Biochemist: The target is a YgiT-type zinc finger domain-containing protein from Pseudomonadota.

Target sequence: MQLNTMRCKECKGEMTIRPLDSFEGEEHGVRLRIRGMPVMQCDGGHKRLVAPEFAVRMMETLLADDSFAPIDEAAQKGLFRKHYCCPSCGQALDEASGDHFVTESELEIGGLSAFSVKVDLPKYRCAACGHESVEPVEHLRKASVEAFRSAGIAPA

Starting minibinder sequence: QSVLELAHRLEELADEYNRSDDADDKELIKEFKRAFKAFIKAAGGDEDDLDFLEEDEDYEYLFIEFYFIYASVIRKLQ

In silico complex, binder last:
Amino acid sequence: MQLNTMRCKECKGEMTIRPLDSFEGEEHGVRLRIRGMPVMQCDGGHKRLVAPEFAVRMMETLLADDSFAPIDEAAQKGLFRKHYCCPSCGQALDEASGDHFVTESELEIGGLSAFSVKVDLPKYRCAACGHESVEPVEHLRKASVEAFRSAGIAPA
Amino acid sequence: QSVLELAHRLEELADEYNRSDDADDKELIKEFKRAFKAFIKAAGGDEDDLDFLEEDEDYEYLFIEFYFIYASVIRKLQ
Repeated sequence: MQLNTMRCKECKGEMTIRPLDSFEGEEHGVRLRIRGMPVMQCDGGHKRLVAPEFAVRMMETLLADDSFAPIDEAAQKGLFRKHYCCPSCGQALDEASGDHFVTESELEIGGLSAFSVKVDLPKYRCAACGHESVEPVEHLRKASVEAFRSAGIAPA
Repeated sequence: QSVLELAHRLEELADEYNRSDDADDKELIKEFKRAFKAFIKAAGGDEDDLDFLEEDEDYEYLFIEFYFIYASVIRKLQ
């Protein structure tokens, strides 16, 4: 993993890599809380991802964690469809059931300090066949962007 | 104007942004947005698939979203 330059684009000061306290993001009811993620930070309080590909590597590592092995995602049609169907019978899924899939993982990316990611995904229950599914994990990617945005963490 | 050519163009623009000293390079972000829309359409996306690009403001995060969407799009085409 190739690090971004240790020079702040905003103030031109030196950045150091330090764990950032807890921050969170949400998209379509999918919630993600990140604690202790290594972040480039300057004395001026500006924050930056450590590498351009950090977010992708974090998400790939998170989704490969054993805690995600048993999930059955709601089916989607089209490239960026917002409508879900039961993965078992194809019946349209209108509203979340009120239950949630929640898990917490410890990640280590690029040999940097380990940090935790807590994930909260709404569940669906098919009205036709009763099959349970979860919000597609692709929304975790957008939730992570919202987390970085709300914490003021620049991508590069 | 293949999907792969547009992806390469987007990677070049992202590299330029990562090396830039200008945190708010609106010209580069605008060019990236234009190329990204072309990429989505070339991959078979429609107007609904472009909704996430509709807002402006702090579009530096589009470079993260590009990598996420690139992986998703290429996987679905294979």

Structural biologist: All structures and binding effects here are computed predictions, not laboratory measurements.

Biochemist: What happens with glutamine in place of the binder's Tyr67, on helix 4?

Structural biologist: Predicted binding is about the same, so the starting design remains our reference. Both side chains rest against target Val56, and binder Asp56 gains a salt bridge to target Arg149. The ring seems dispensable in this setting.

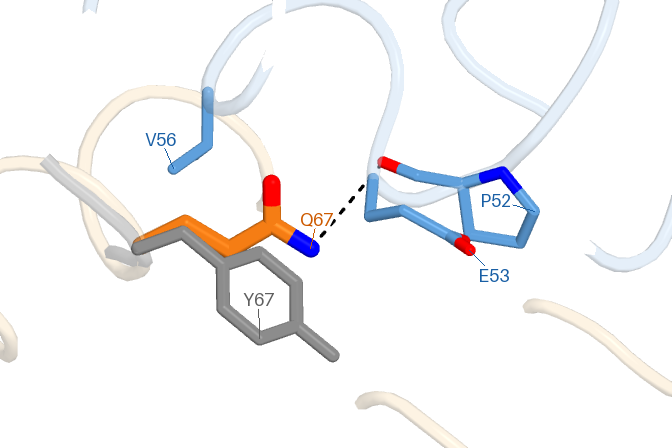
Glutamine in place of Tyr67, with the old side chain gray, the new one orange, and target Pro52, Glu53 and Val56 blue. Only one of the repeated predictions is pictured each time, with dashes for its possible hydrogen bonds; only those that persist from model to model count as bonds in the text.

Biochemist: And methionine in place of Glu65, with glutamate in place of Lys76?

Structural biologist: Expected affinity is essentially unchanged, and neither helix 4 swap is kept. Met65 makes fuller contact with target Lys142, while Glu76 loses the lysine's contact with target Leu79. The effects may cancel.

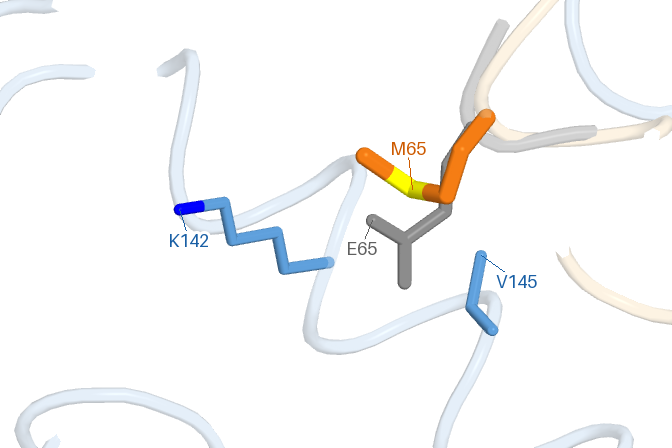
Methionine in place of Glu65, beside target Lys142 and Val145.

Biochemist: What about glutamine in place of Phe68?

Structural biologist: Predicted binding is weaker, so phenylalanine stays. Its ring reaches from helix 4 to target Ala55, Val56, Met59 and Arg141, whereas the glutamine candidate cannot be placed reliably. A polar amide probably suits this largely hydrophobic patch poorly.

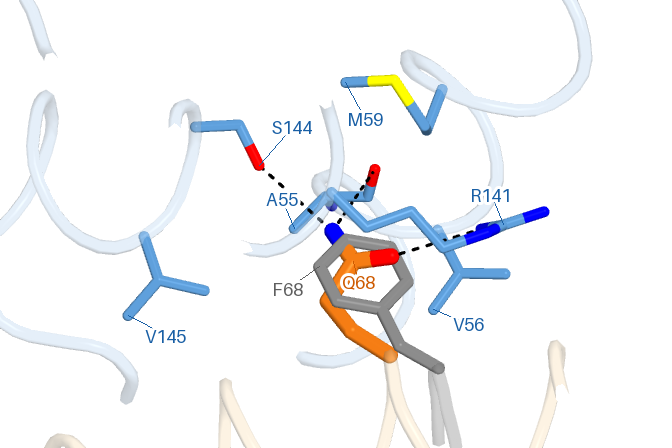
Glutamine in place of Phe68, among target Ala55, Val56, Met59 and Arg141.

Biochemist: Suppose we have serine in place of Asn18, lysine in place of Asp24, isoleucine in place of Glu65 and tyrosine in place of Arg75?

Structural biologist: Together they are expected to enhance affinity, and this candidate becomes the reference. Removing Arg75 from helix 4 may relieve repulsion from target Arg141, though Tyr75 finds no stable partner here. Ser18, on helix 1, only grazes target Pro52, where asparagine sat snugly. Ile65 brushes target Val145, and position 24, on helix 2, stays out of contact. No swap can be credited separately.

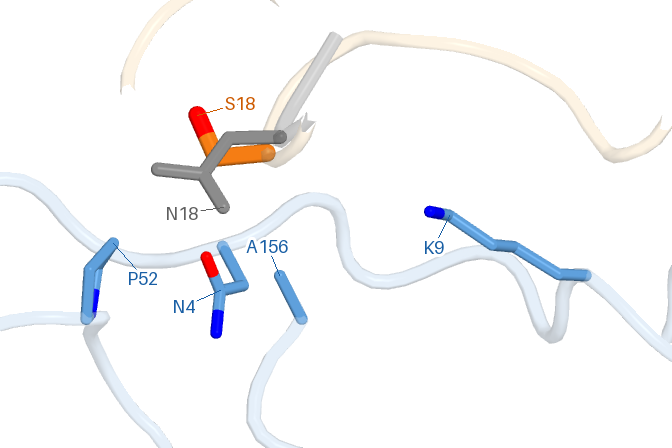
Serine in place of Asn18, near target Asn4, Lys9, Pro52 and Ala156.

Biochemist: How does leucine in place of Asp49 fare?

Structural biologist: Predicted binding is stronger, and Leu49 joins the reference. This helix 3 position gives up a salt bridge to target Lys82 but still meets target Phe80, plausibly a better neighbor for leucine than for a carboxylate. The binder also shifts: its Tyr61 hydrogen-bonds to the backbone of target Phe148 and Arg149, and its Phe63 reaches target Pro155. The benefit may therefore be partly indirect.

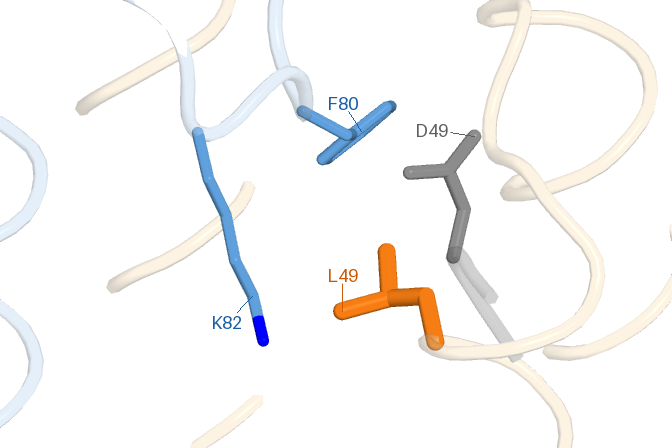
Leucine in place of Asp49, beside target Phe80 and Lys82.

Biochemist: What of phenylalanine in place of Glu11, glutamate in place of Asp48, aspartate in place of Glu60 and arginine in place of Lys76?

Structural biologist: This set is expected to enhance affinity, and all four carry forward. Phe11 gives helix 1 a nonpolar contact with target Pro52. Arg76 keeps the lysine's contacts with target Glu135 and Val137, and trades those with Glu73 and Leu79 for a hydrogen bond to target Gln76. Asp60 lies against target Ala154 and Pro155, still near the like charge of target Glu10, while Glu48 has no lasting partner. Phe11 and Arg76 look like contributors, but neither is isolated.

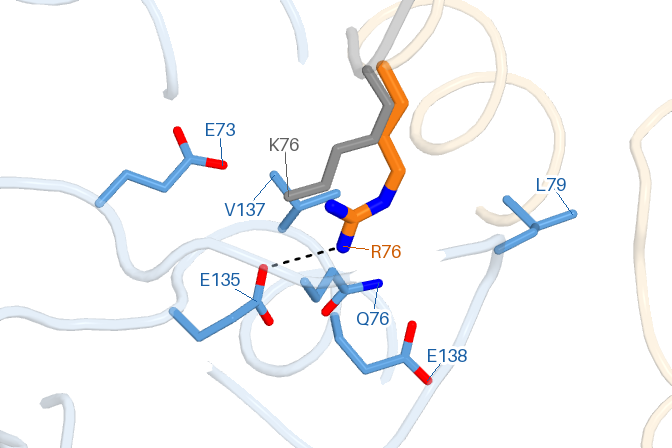
Arginine in place of Lys76, with target Glu73, Gln76, Leu79, Glu135 and Val137.

Biochemist: And glutamate in place of Tyr61, with asparagine in place of Phe68?

Structural biologist: Predicted binding is far weaker, and the reference stands. In a shifted pose, Glu61 forms a salt bridge with target Arg149 and Asn68 hydrogen-bonds to target Arg141. These bonds apparently cannot repay the lost packing of both helix 4 rings against target Val145, and of Phe68 against target Met58, Met59 and Phe148.

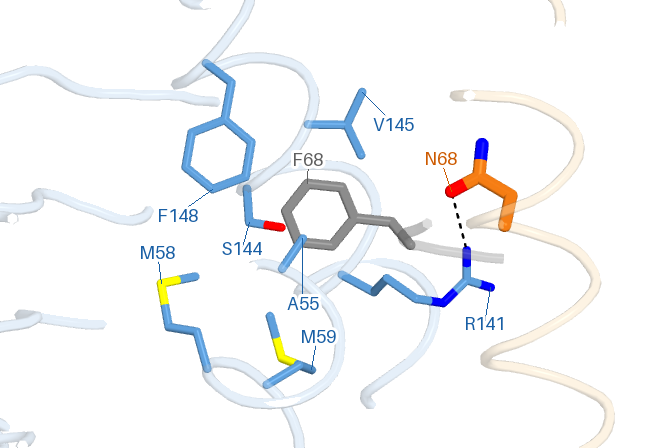
Asparagine in place of Phe68, among target Met58, Met59, Arg141, Val145 and Phe148.

Biochemist: What comes of phenylalanine in place of Tyr61 and lysine in place of Ile69?

Structural biologist: The pair is expected to reduce affinity sharply and is dropped. No dependable pose emerges. Tyr61 hydrogen-bonds to target Glu146 and Arg149, and phenylalanine lacks its hydroxyl. Lysine brings positive charge where Ile69 touches target Phe80 and Arg141. Either could be responsible.

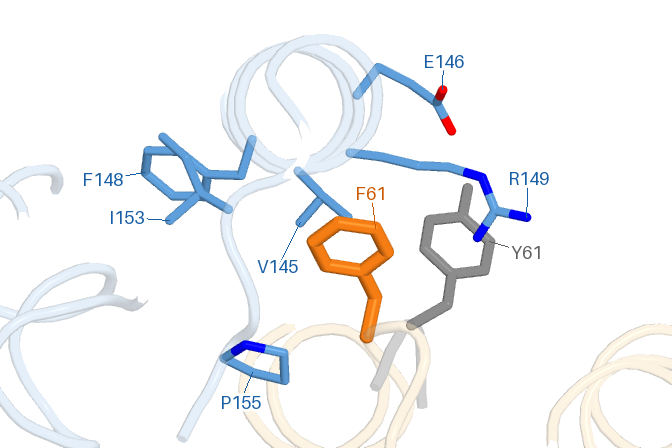
Phenylalanine in place of Tyr61, near target Val145, Glu146 and Arg149.

Biochemist: Take isoleucine in place of Tyr61, leucine in place of both Tyr67 and Phe68, and valine in place of Ser72.

Structural biologist: Predicted binding is much weaker, so none is kept. The complex becomes uncertain once helix 4 loses these rings, including Tyr67 against target Leu49, Pro52, Ala55 and Pro155. Ser72 has only glancing contacts to lose. The replacements are all hydrophobic, which suggests that size and shape matter too.

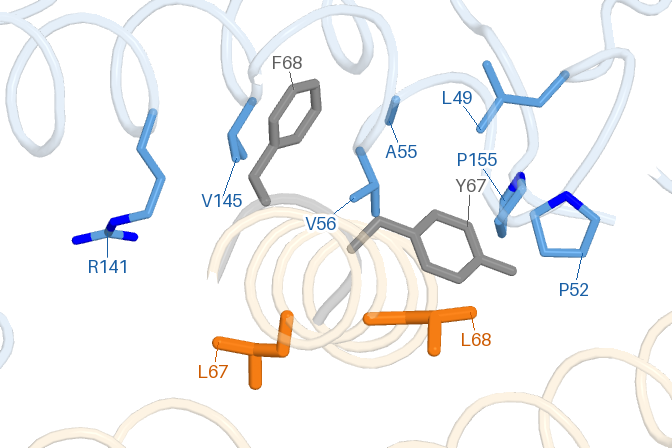
Leucine in place of Phe68 and Tyr67, overlaid on the reference pose near target Leu49, Pro52, Ala55 and Val145.

Biochemist: How about serine in place of Gly45 and valine in place of Phe63?

Structural biologist: Predicted binding is stronger, making this the reference. Position 45 is in a loop and engages the target with neither residue, while the smaller Val63 still reaches target Pro155. Binder Tyr67 gains a hydrogen bond to the backbone of target Ala156, but other contacts go, including binder Leu49 with target Phe80. The contacts do not clearly explain the gain.

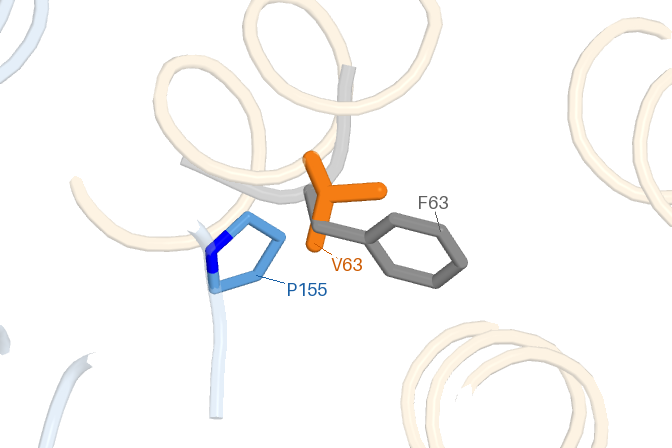
Valine in place of Phe63, beside target Pro155.

Biochemist: What about tyrosine in place of Phe68, arginine in place of Ile69, glycine in place of Ala71 and methionine in place of Arg76?

Structural biologist: They are expected to reduce affinity greatly, and the reference holds. Tyr68 hydrogen-bonds to target Ser144 but leaves target Met58 and Phe148 as the binder moves. The other positions disengage: 69 from target Arg141, 71 from target Val56 and Met59, and 76 from target Gln76, Val137 and Glu138. Glycine may also loosen the helix.

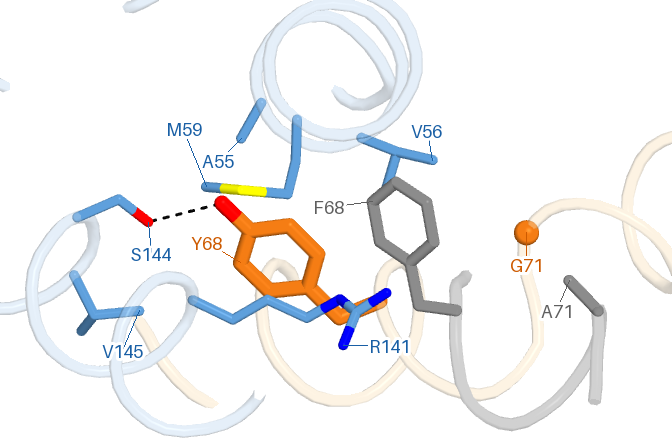
Tyrosine in place of Phe68 and glycine in place of Ala71, with the old binder overlaid on the new pose near target Val56, Met59 and Ser144.

Biochemist: And phenylalanine in place of Tyr70?

Structural biologist: Predicted binding is weaker, so tyrosine stays. Either ring meets target Val56, but along helix 4, Ile69 loses target Arg141 and Tyr75 loses target Glu73. The hydroxyl may help seat the helix, although its local contacts do not show how.

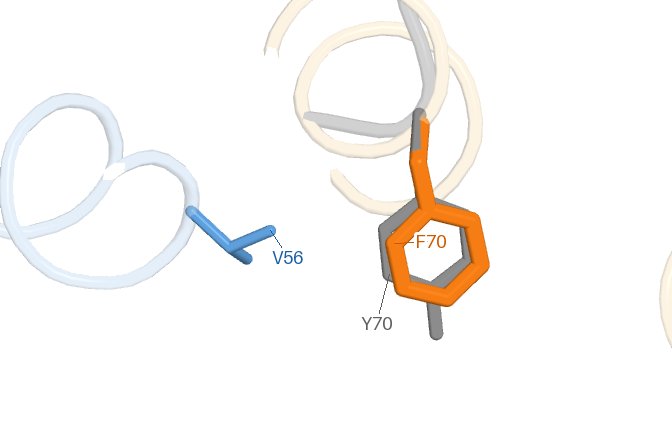
Phenylalanine in place of Tyr70, beside target Val56.

Biochemist: What happens with asparagine in place of Tyr61 and glycine in place of Tyr70?

Structural biologist: These swaps are expected to reduce affinity and are left behind. Asn61 still touches target Arg149, but lacks the tyrosine's contact with target Val145 and hydrogen bond to Glu146. Gly70 cannot reach target Val56. Less surface is probably buried at both sites.

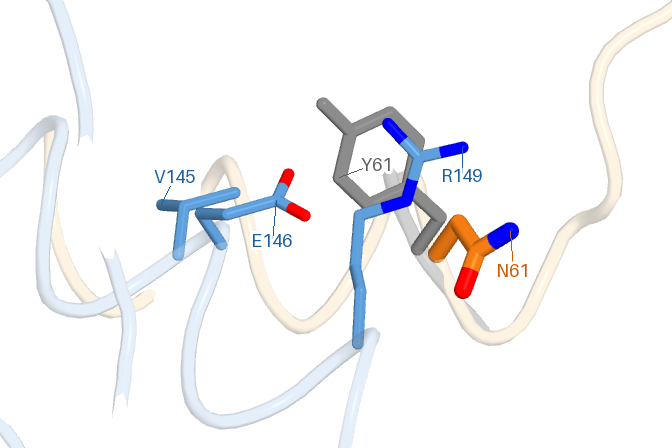
Asparagine in place of Tyr61, with target Val145, Glu146 and Arg149.

Biochemist: Consider leucine in place of Asp22, methionine in place of Asp60, isoleucine in place of Tyr67 and arginine in place of Ile74.

Structural biologist: Much weaker binding is predicted, so we keep the reference. There, Tyr67 lies against target Leu49, Pro52 and Pro155 and bonds to Ala156, Asp60 meets target Pro155, and Asp22 and Ile74 only skim the target. The candidate has no trustworthy pose. Losing Tyr67 may matter, but glutamine is tolerated there in the starting design, so the cause is unsettled.

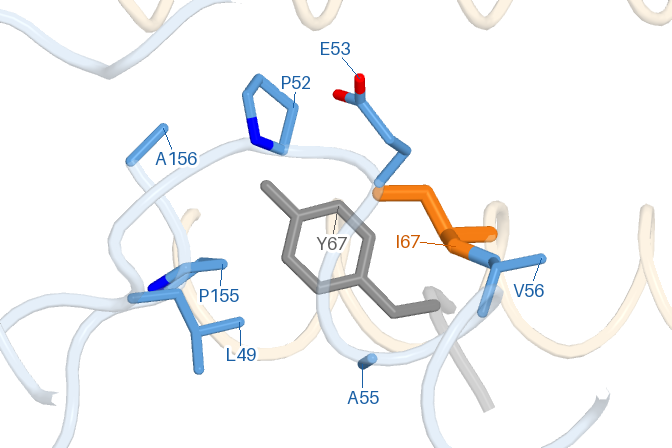
Isoleucine in place of Tyr67, among target Leu49, Pro52, Pro155 and Ala156.

Biochemist: How do glutamate in place of Asp15 and isoleucine in place of Tyr61 fare?

Structural biologist: Predicted binding is far weaker, and neither is adopted. The binder's placement becomes unclear. Asp15, on helix 1, has no regular target partner, so suspicion falls on position 61, where isoleucine offers neither a flat ring against target Arg149 nor a hydroxyl for target Glu146.

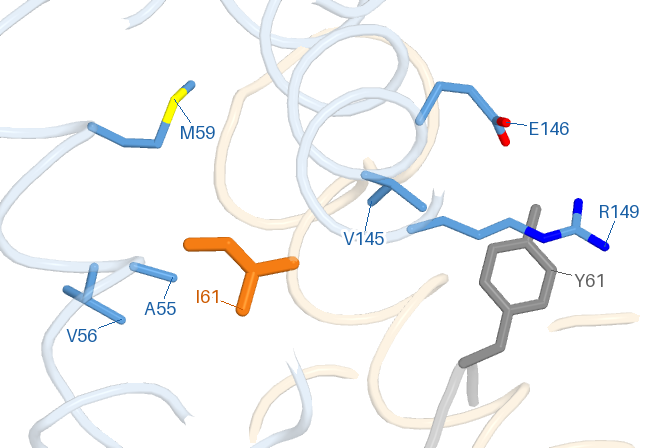
Isoleucine in place of Tyr61, overlaid on the reference pose near target Val145, Glu146 and Arg149.

Biochemist: And tryptophan in place of both Tyr61 and Tyr67?

Structural biologist: That is expected to reduce affinity severely, so both tyrosines remain. No convincing complex is modelled. The larger rings may fit poorly, or fail to reproduce the hydrogen bonds to target Glu146 and Ala156. Being aromatic is apparently not enough for this pair.

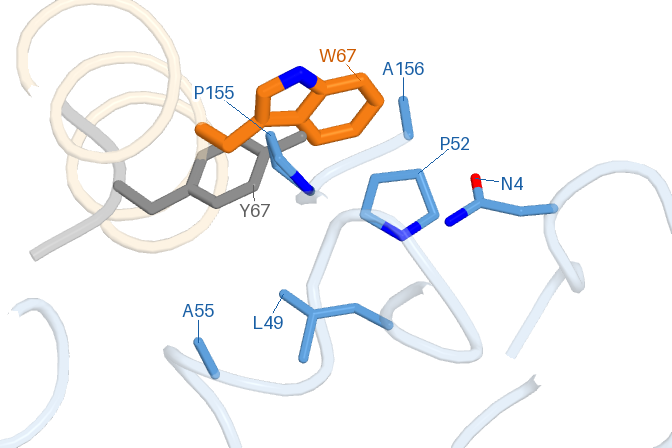
Tryptophan in place of Tyr67, near target Leu49, Pro52, Pro155 and Ala156.

Biochemist: What of glutamine in place of Asp25, with tyrosine in place of Phe68?

Structural biologist: For this candidate, predicted binding is much weaker, and the reference is unchanged. Helix 2 loses the salt bridge from Asp25 to target Lys9. Tyr68 again bonds to target Ser144 and loses target Met58 and Phe148 in an altered pose. The repetition suggests that the hydroxyl displaces the ring, though the lost salt bridge may also count.

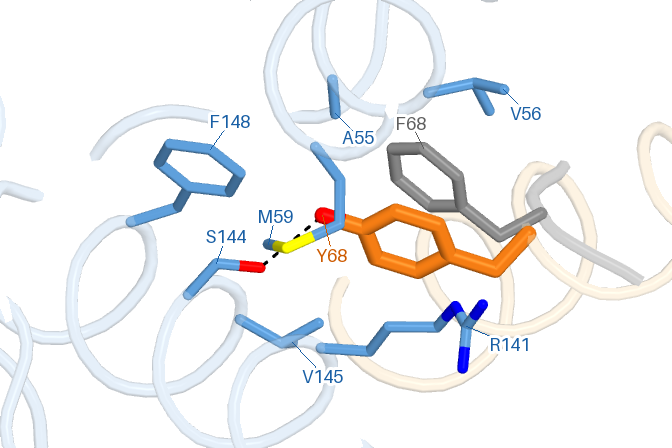
Tyrosine in place of Phe68, with the old binder overlaid on the new pose near target Met59, Ser144 and Phe148.

Biochemist: What does tyrosine in place of Arg76 do?

Structural biologist: It is expected to reduce affinity greatly, so arginine stays. Despite the nearby positive charge of target Arg81, Arg76 hydrogen-bonds to target Gln76, leans on Val137 and forms a salt bridge with Glu138. With tyrosine, no reliable arrangement appears. Lost charge pairing and a rigid ring could both hurt. Since the earlier candidate carrying Glu76 shows no change, the demand probably depends on the surrounding design.

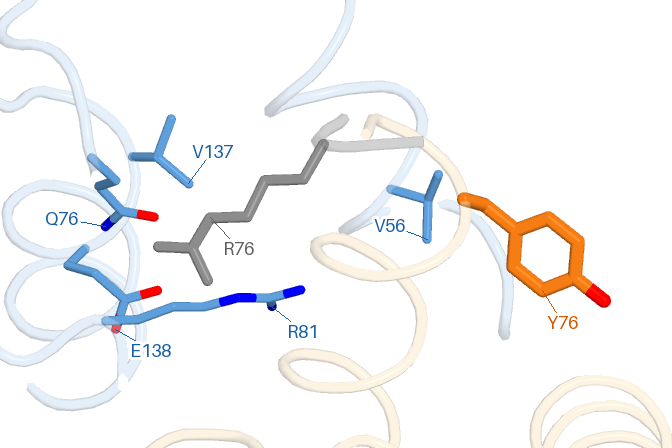
Tyrosine in place of Arg76, overlaid on the reference pose near target Gln76, Arg81, Val137 and Glu138.

Biochemist: And alanine in place of Asp22, aspartate in place of Tyr61, glutamine in place of Phe68 and leucine in place of Ile74?

Structural biologist: Predicted binding is far weaker, and none carries forward. The candidate cannot be positioned with confidence. Asp22 and Ile74 only graze target Lys9 and Glu60, respectively, so the likelier cause is exchanging the rings around target Val145 for smaller polar groups.

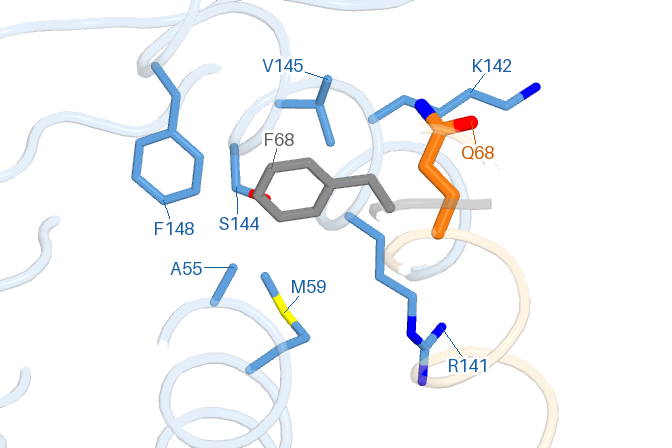
Glutamine in place of Phe68, among target Ala55, Met59, Arg141, Val145 and Phe148.

Biochemist: Which design comes out best overall?

Structural biologist: The current reference, whose predicted binding is far stronger than the starting design's, with a confidently modelled interface. It carries Phe11, Ser18, Lys24, Ser45, Glu48, Leu49, Asp60, Val63, Ile65, Tyr75 and Arg76.

Its sequence: QSVLELAHRLFELADEYSRSDDAKDKELIKEFKRAFKAFIKAAGSDEELLDFLEEDEDYDYLVIIFYFIYASVIYRLQ

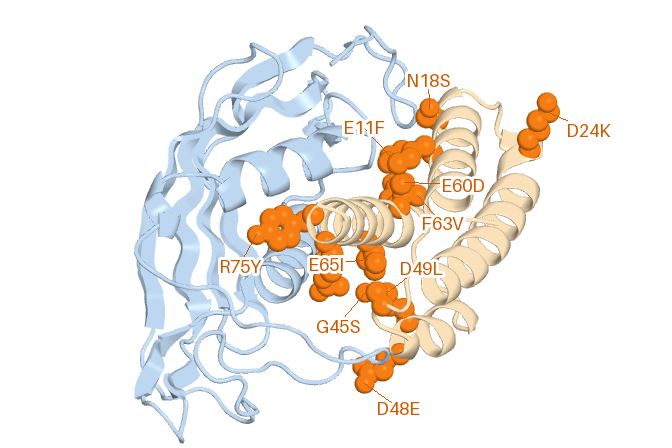
The whole final complex, with the target pale blue, the binder pale orange and side chains that differ from the start as orange spheres.

Biochemist: So what does this target want from a binder?

Structural biologist: The predictions favor an interface carried by helix 4. At its center is phenylalanine at 68, in the largely hydrophobic patch around target Met58, Met59, Val145 and Phe148. Tyrosine at 61 combines packing against target Val145 and Arg149 with a hydrogen bond to Glu146, though it is never swapped alone. Single swaps support tyrosine at 70, beside target Val56, arginine at 76, near target Glu138, and leucine at 49, although its target contact does not persist.

With less direct evidence, they favor tyrosine at 67 against target Pro52 and Pro155, phenylalanine at 11 beside target Pro52, an acid at 25 for target Lys9, and an uncharged residue at 75. They argue against polar groups at 68, against making positions 61 and 67 both aliphatic or both bulkier, and against giving up central packing for a new hydrogen bond or salt bridge.